The target is a WXG100 family type VII secretion target from Mycobacteroides.

Target sequence: MGDYKFDINGMDPNARSDAADAASKIVHMSENAGHIQAADMLRARDHFDAALRQWGEPPSMEGWGDLPTGQDVSKQYQQSHQVTRGLLTSMRATCQQLADHFLAMEMLYLNTEERNGRRINPYKDGTTTVGY

Starting minibinder sequence: DSGLTPAELQRKLDKQALALMIKAIKGMPAIFKAKSLEQAEEAAEKGRKTIKEIENFLKKHGKIISNFSRKSLKDLVKNLKNLIKIVELAAQ

All structures and binding outcomes here are computed predictions, and none has been measured.

## Step 1: Lys26Ile

How does Lys26Ile, in the binder's first helix, compare with the starting design?

The two rank about the same. Lys26 only grazes the target's His47, and isoleucine makes no steady contact, so little seems to be at stake here. Elsewhere, binder Ala90 gains packing against target Val73. The starting design remains the reference.

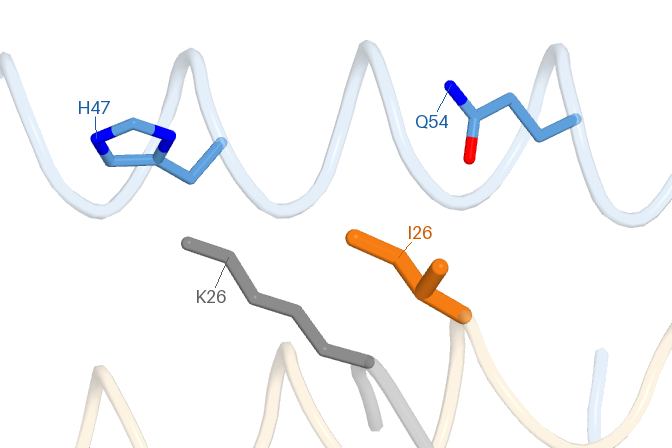
Lys26Ile is shown near target His47 and Gln54, with the old side chain gray, the new one orange and target residues blue. Here and below, any dashes link polar atoms that lie close in one sampled model; some don't hold up in repeat predictions, and the text doesn't count them.

## Step 2: Ile22Ser

What does Ile22Ser do, one turn earlier in the same helix?

It makes a poorer predicted binder. Ile22 packs against the target's His47, whereas the serine variant cannot be placed on the target with confidence. A small polar side chain probably fails to cover the histidine ring as isoleucine does. Ile22 stays.

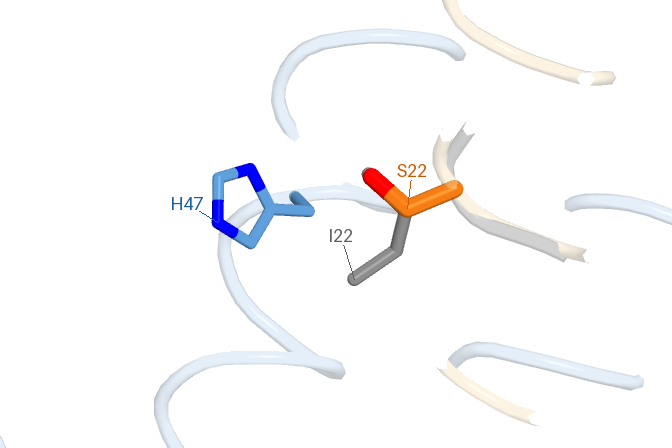
Ile22Ser is laid onto the earlier pose beside target His47.

## Step 3: Phe68Ile

How does the design fare with Phe68Ile in the binder's third helix?

It ranks lower, and the edit is dropped. Phe68 rests against target Thr94 and Leu98, and with isoleucine no reliable pose emerges. Both side chains are hydrophobic, which suggests that this patch needs the reach or flat face of the ring.

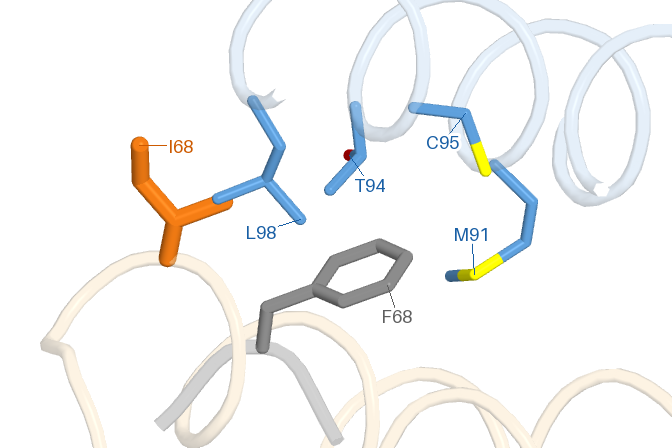
Phe68Ile is shown with target Met91, Thr94, Cys95 and Leu98.

## Step 4: Lys15Leu

What follows from Lys15Leu in the binder's first helix?

The variant is a poorer predicted binder, so the reference is unchanged. Lys15 forms a salt bridge with target Asp40, which leucine cannot do, and the variant's placement is uncertain. A purely hydrocarbon side chain may be a poor neighbour for this charged part of the target.

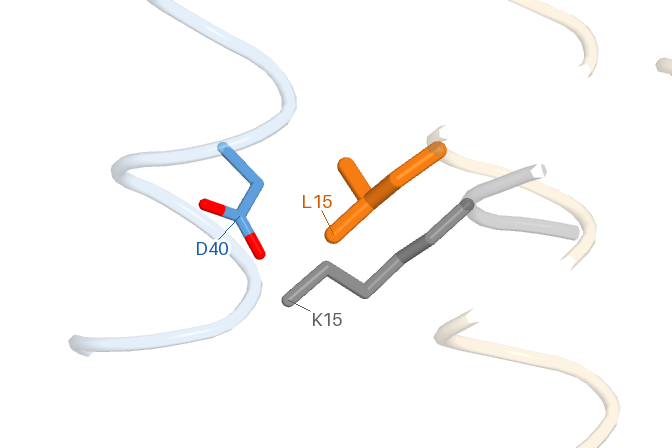
Lys15Leu is shown beside target Asp40.

## Step 5: Leu83Ile

Where does Leu83Ile, in the binder's third helix, rank?

It ranks far higher and becomes the reference. Leu83 packs against target Tyr77, while Ile83 only brushes target Ser80 and Thr84, so the residue's own contacts do not explain the gain.

The binder's pose shifts, however. Its Arg11 now packs against target Ile36 and forms a salt bridge with Asp40, though it also nears the like-charged Arg43. Binder Leu18 loses its packing on target Phe48. Isoleucine branches closer to the backbone than leucine, and that shape may let the whole binder settle more favorably.

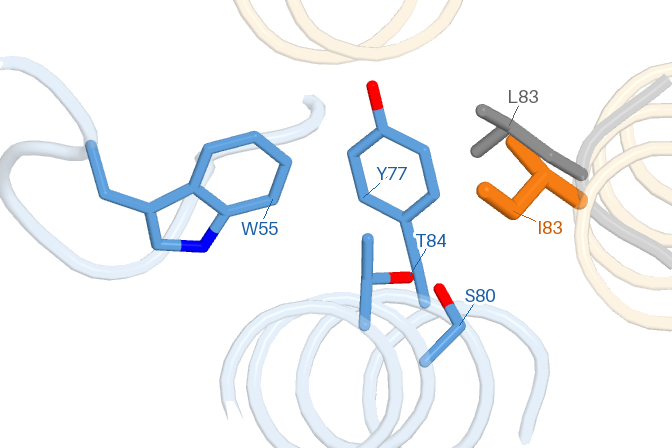
Leu83Ile is shown among target Trp55, Tyr77, Ser80 and Thr84.

## Step 6: Leu76Glu

What is the effect of Leu76Glu, also in the binder's third helix?

The result is a much poorer predicted binder, and it is set aside. Leu76 lies against target Leu87 and Met91, but the glutamate variant has no dependable pose. Pressing a charge onto these hydrophobic side chains would probably cost it its water without supplying a partner.

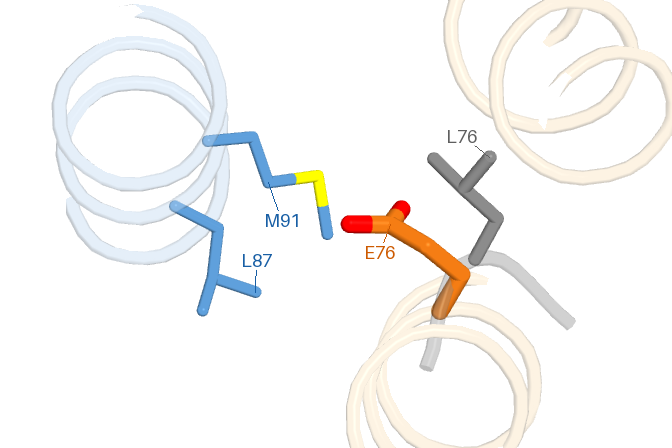
Leu76Glu is shown with target Leu87 and Met91.

## Step 7: Ser72Phe

How does Ser72Phe turn out, one turn earlier in that helix?

It ranks far below the reference. Ser72 makes only slight contact with target Met91, and phenylalanine leaves the complex without a confident arrangement. A hydrophobic ring would normally suit methionine, so lack of room is a plausible explanation. The serine is kept.

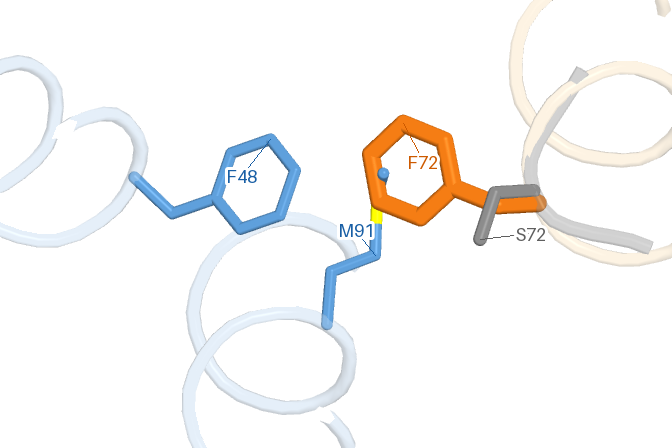
Ser72Phe is laid onto the earlier pose near target Phe48 and Met91.

## Step 8: Phe32Val

What happens with Phe32Val, late in the binder's first helix?

The design ranks far lower, and Phe32 stays. The ring packs against target Trp55, Pro59, Tyr77, Ser80 and His81. Valine keeps Pro59 and Tyr77, with a backbone hydrogen bond to the latter, but loses the rest. It appears too small to span this pocket, and new packing of binder Lys15 on target Tyr132 does not compensate.

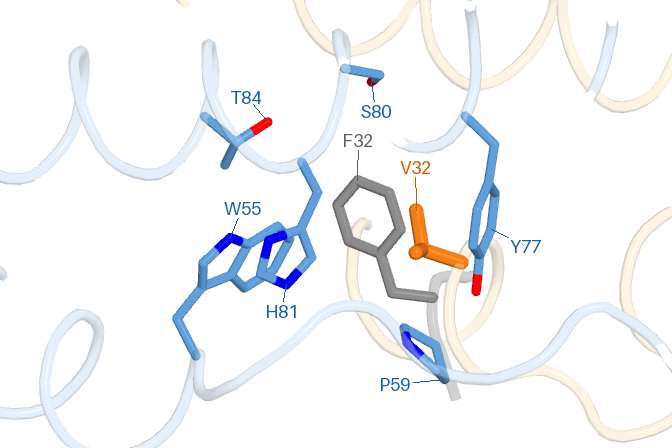
Phe32Val is shown among target Trp55, Pro59, Tyr77, Ser80, His81 and Thr84.

## Step 9: Ser36Tyr + Ala40Tyr

How does the binder fare with Ser36Tyr + Ala40Tyr, in the loop after its first helix and in its second helix?

It is a much poorer predicted binder, and neither edit is kept. Ser36 skims Gly63 and Trp64 in a target loop, and binder Ala40 packs against that tryptophan. With both tyrosines, no convincing pose is found. Their bulk may crowd the loop, though this step cannot divide the blame.

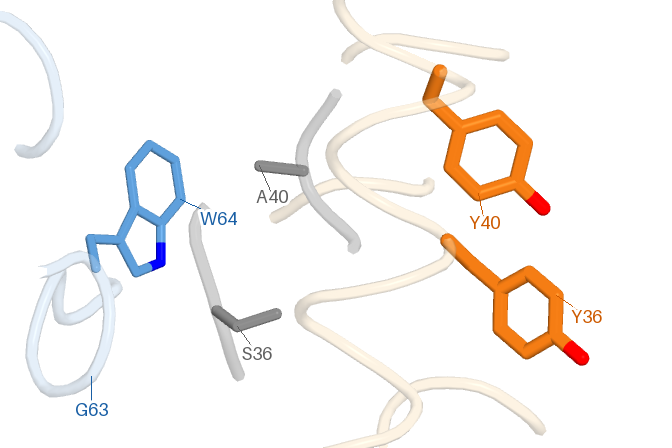
Ser36Tyr + Ala40Tyr is laid onto the earlier pose beside target Gly63 and Trp64.

## Step 10: Lys15Gln

What does Lys15Gln do in the binder's first helix?

It ranks far lower and is discarded. In the current reference, Lys15 only grazes target Asp40, whereas glutamine forms a hydrogen bond with it. Binder Leu18 also regains target Phe48, but binder Phe68 loses target Met41 and binder Asn79 loses its packing on target Thr84. These mixed changes do not clearly explain so large a drop, and they show that a new hydrogen bond need not improve a design.

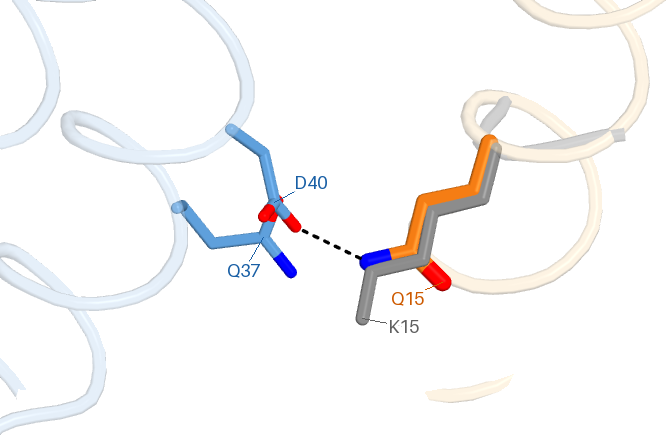
Lys15Gln is shown near target Gln37 and Asp40, with the old binder laid onto the new pose.

## Step 11: Ser36Tyr

What does the binder loop edit Ser36Tyr do on its own?

It gives a much poorer predicted binder, so the reference stands. Serine's light contact with target Gly63 and Trp64 again gives way to an uncertain pose, possibly because the ring does not fit. This edit is enough to cause a drop like that in step 9, while the effect of Ala40Tyr alone remains unknown.

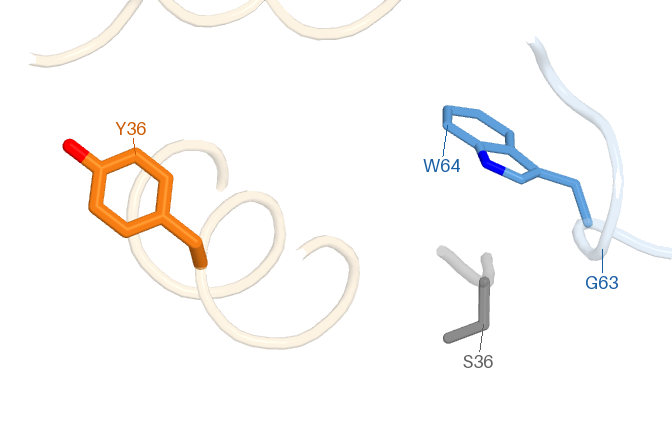
Ser36Tyr is laid onto the earlier pose next to target Gly63 and Trp64.

## Step 12: Phe32Tyr

How does Phe32Tyr, in the binder's first helix, compare with the reference?

It is a better predicted binder and takes over as the reference. Tyrosine preserves the ring's packing against target Trp55, Pro59, Tyr77 and His81. It also forms hydrogen bonds to Ser80 and to the backbone of Ser80 and His81. The added hydroxyl seems to find polar partners at the edge of the pocket without sacrificing the aromatic fit.

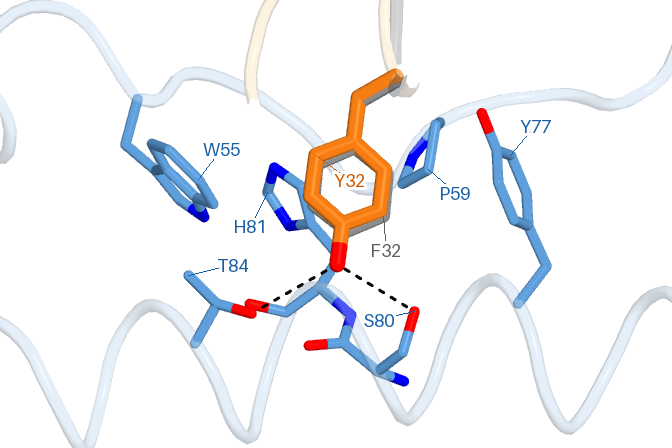
Phe32Tyr is shown among target Trp55, Pro59, Tyr77, Ser80, His81 and Thr84.

## Step 13: Tyr32Ile

What comes of Tyr32Ile at the same binder position?

The variant ranks lower, and tyrosine is retained. Isoleucine packs against target Trp55, Tyr77 and His81 and makes a backbone hydrogen bond to Tyr77, but it gives up Pro59 and the bonds to Ser80 and His81. Like valine, it seems to fill only part of the pocket.

Elsewhere, binder Ile31 loses its backbone bond to target Tyr77. Binder Ile25 gains target Ala51, and binder Lys33 bonds to the backbone of target Gln54 and Trp55, without making up the difference.

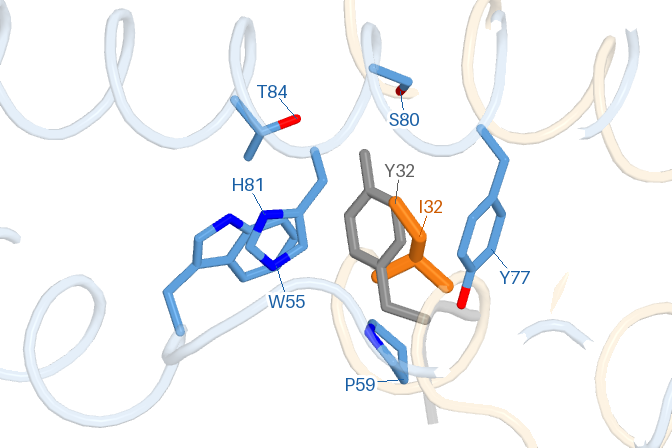
Tyr32Ile is shown with target Trp55, Pro59, Tyr77, Ser80, His81 and Thr84.

## Step 14: Ile31Glu

How does the neighbouring binder edit Ile31Glu fare?

A much poorer predicted binder results, and the edit is dropped. Ile31 makes a backbone hydrogen bond to target Tyr77, while glutamate has no lasting target contact. The pose shifts, bringing binder Met21 against target Met91 and costing binder Tyr32 its hydrogen bonds to target Ser80 and His81. Glutamate has the same backbone atoms, so the isoleucine side chain probably helps hold this stretch in position.

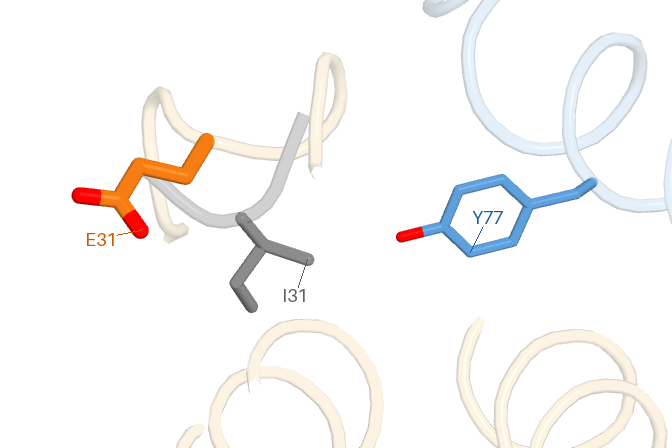
Ile31Glu is shown beside target Tyr77.

## Step 15: Lys15Asp + Pro29Arg

What is the outcome of Lys15Asp + Pro29Arg, both in the binder's first helix?

The pair ranks higher, and both edits enter the reference. Lys15 just touches target Asp40, and aspartate makes no steady contact. Arg29 keeps proline's packing on target Trp55 and adds a hydrogen bond to Gln54. Binder Leu18, Met21 and Phe68 all gain packing on target Phe48, while binder Met28 loses target Trp55 and Phe68 loses target Met41.

Arginine's long chain and polar tip plausibly suit a tryptophan beside a glutamine, and removing proline may ease the helix. Neither edit is tested alone, so neither can claim the credit. Lysine is evidently not essential at position 15 in this combination.

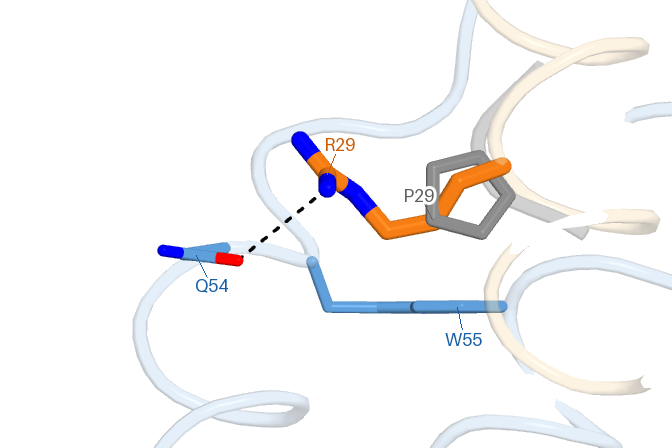
Pro29Arg is shown with target Gln54 and Trp55.

## Step 16: Tyr32Leu + Asp75Tyr

Where does Tyr32Leu + Asp75Tyr, in the binder's first and third helices, rank?

It ranks below the reference, which stays as it is. Leu32 packs against target Trp55, Tyr77 and His81, with a backbone hydrogen bond to Tyr77, but loses Pro59 and tyrosine's hydrogen bonds. Tyr75 packs on target Leu87, as aspartate does.

Binder Leu18 and Met21 lose target Phe48, and binder Met28 loses target Thr84, despite new contacts from binder Lys33, Phe68 and Asn79. The drop fits the pattern for non-aromatic residues at position 32, but Asp75Tyr may contribute too.

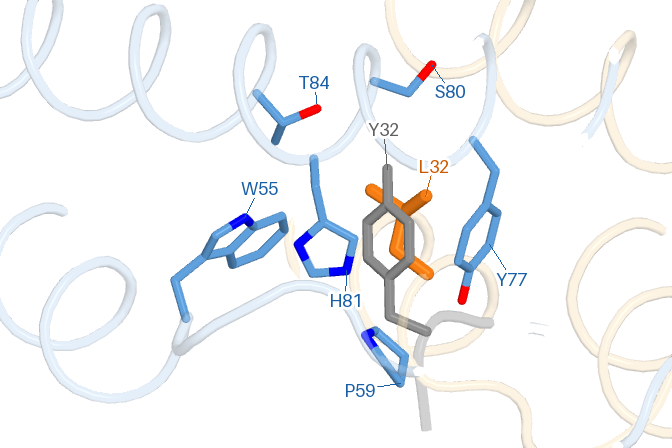
Tyr32Leu is shown among target Trp55, Pro59, Tyr77, Ser80, His81 and Thr84.

## Step 17: Lys35Arg

What does Lys35Arg do in the loop after the binder's first helix?

It ranks about level with the reference and is not adopted. Lysine brushes target Gly63 and Trp64, and arginine adds only a faint contact with Glu62. Binder Arg29 gains a hydrogen bond to the backbone of target Gln54. Exchanging one long, positive side chain for another seems to matter little at this fringe.

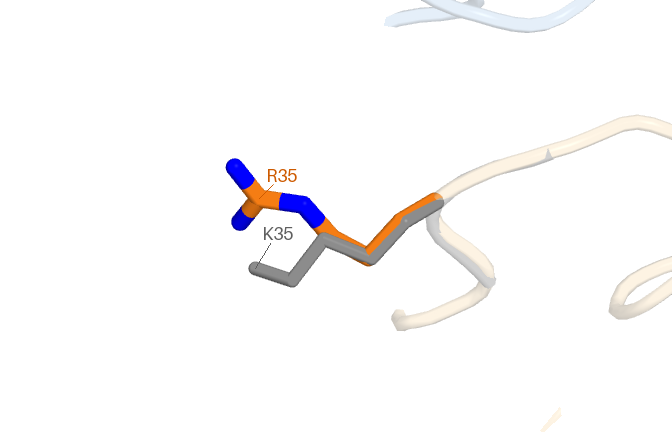
Lys35Arg is shown with no target residue close enough to be drawn.

## What the predictions favor

The best design is the reference from step 15, carrying Lys15Asp + Pro29Arg + Phe32Tyr + Leu83Ile. It is a far better predicted binder than the starting design, and its interface is modelled with confidence.

Final sequence: DSGLTPAELQRKLDDQALALMIKAIKGMRAIYKAKSLEQAEEAAEKGRKTIKEIENFLKKHGKIISNFSRKSLKDLVKNLKNIIKIVELAAQ

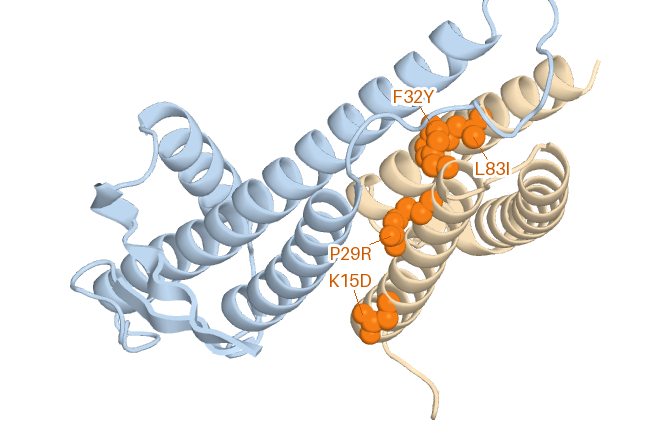
The final complex is shown with the target pale blue, the binder pale orange and the side chains that differ from the start as orange spheres.

The predictions favor a largely hydrophobic binder face with aromatic anchors. Binder position 32 does best with tyrosine, which spans target Trp55, Pro59, Tyr77 and His81 and hydrogen bonds around Ser80. Position 68 prefers phenylalanine to isoleucine against target Phe48, Met91, Thr94, Cys95 and Leu98. Binder Ile22 covers target His47, and binder Leu76 covers target Leu87 and Met91. Binder Leu18, Met21 and Ile25 gather on target Phe48, though they are not tested by edits.

Binder Ile31 and Ile83 are favored too, apparently for how they position the binder. Polar contacts complete the interface, with binder Arg11 meeting target Asp40 and binder Arg29 meeting target Gln54, although Arg29 is tested only alongside Asp15.

The predictions argue against smaller aliphatic side chains at the binder's aromatic anchors, serine at 22, glutamate at 31 or 76, and leucine or glutamine at 15. They also disfavor bulky rings in place of binder Ser36 and Ser72, where a small side chain seems to be all the target has room for.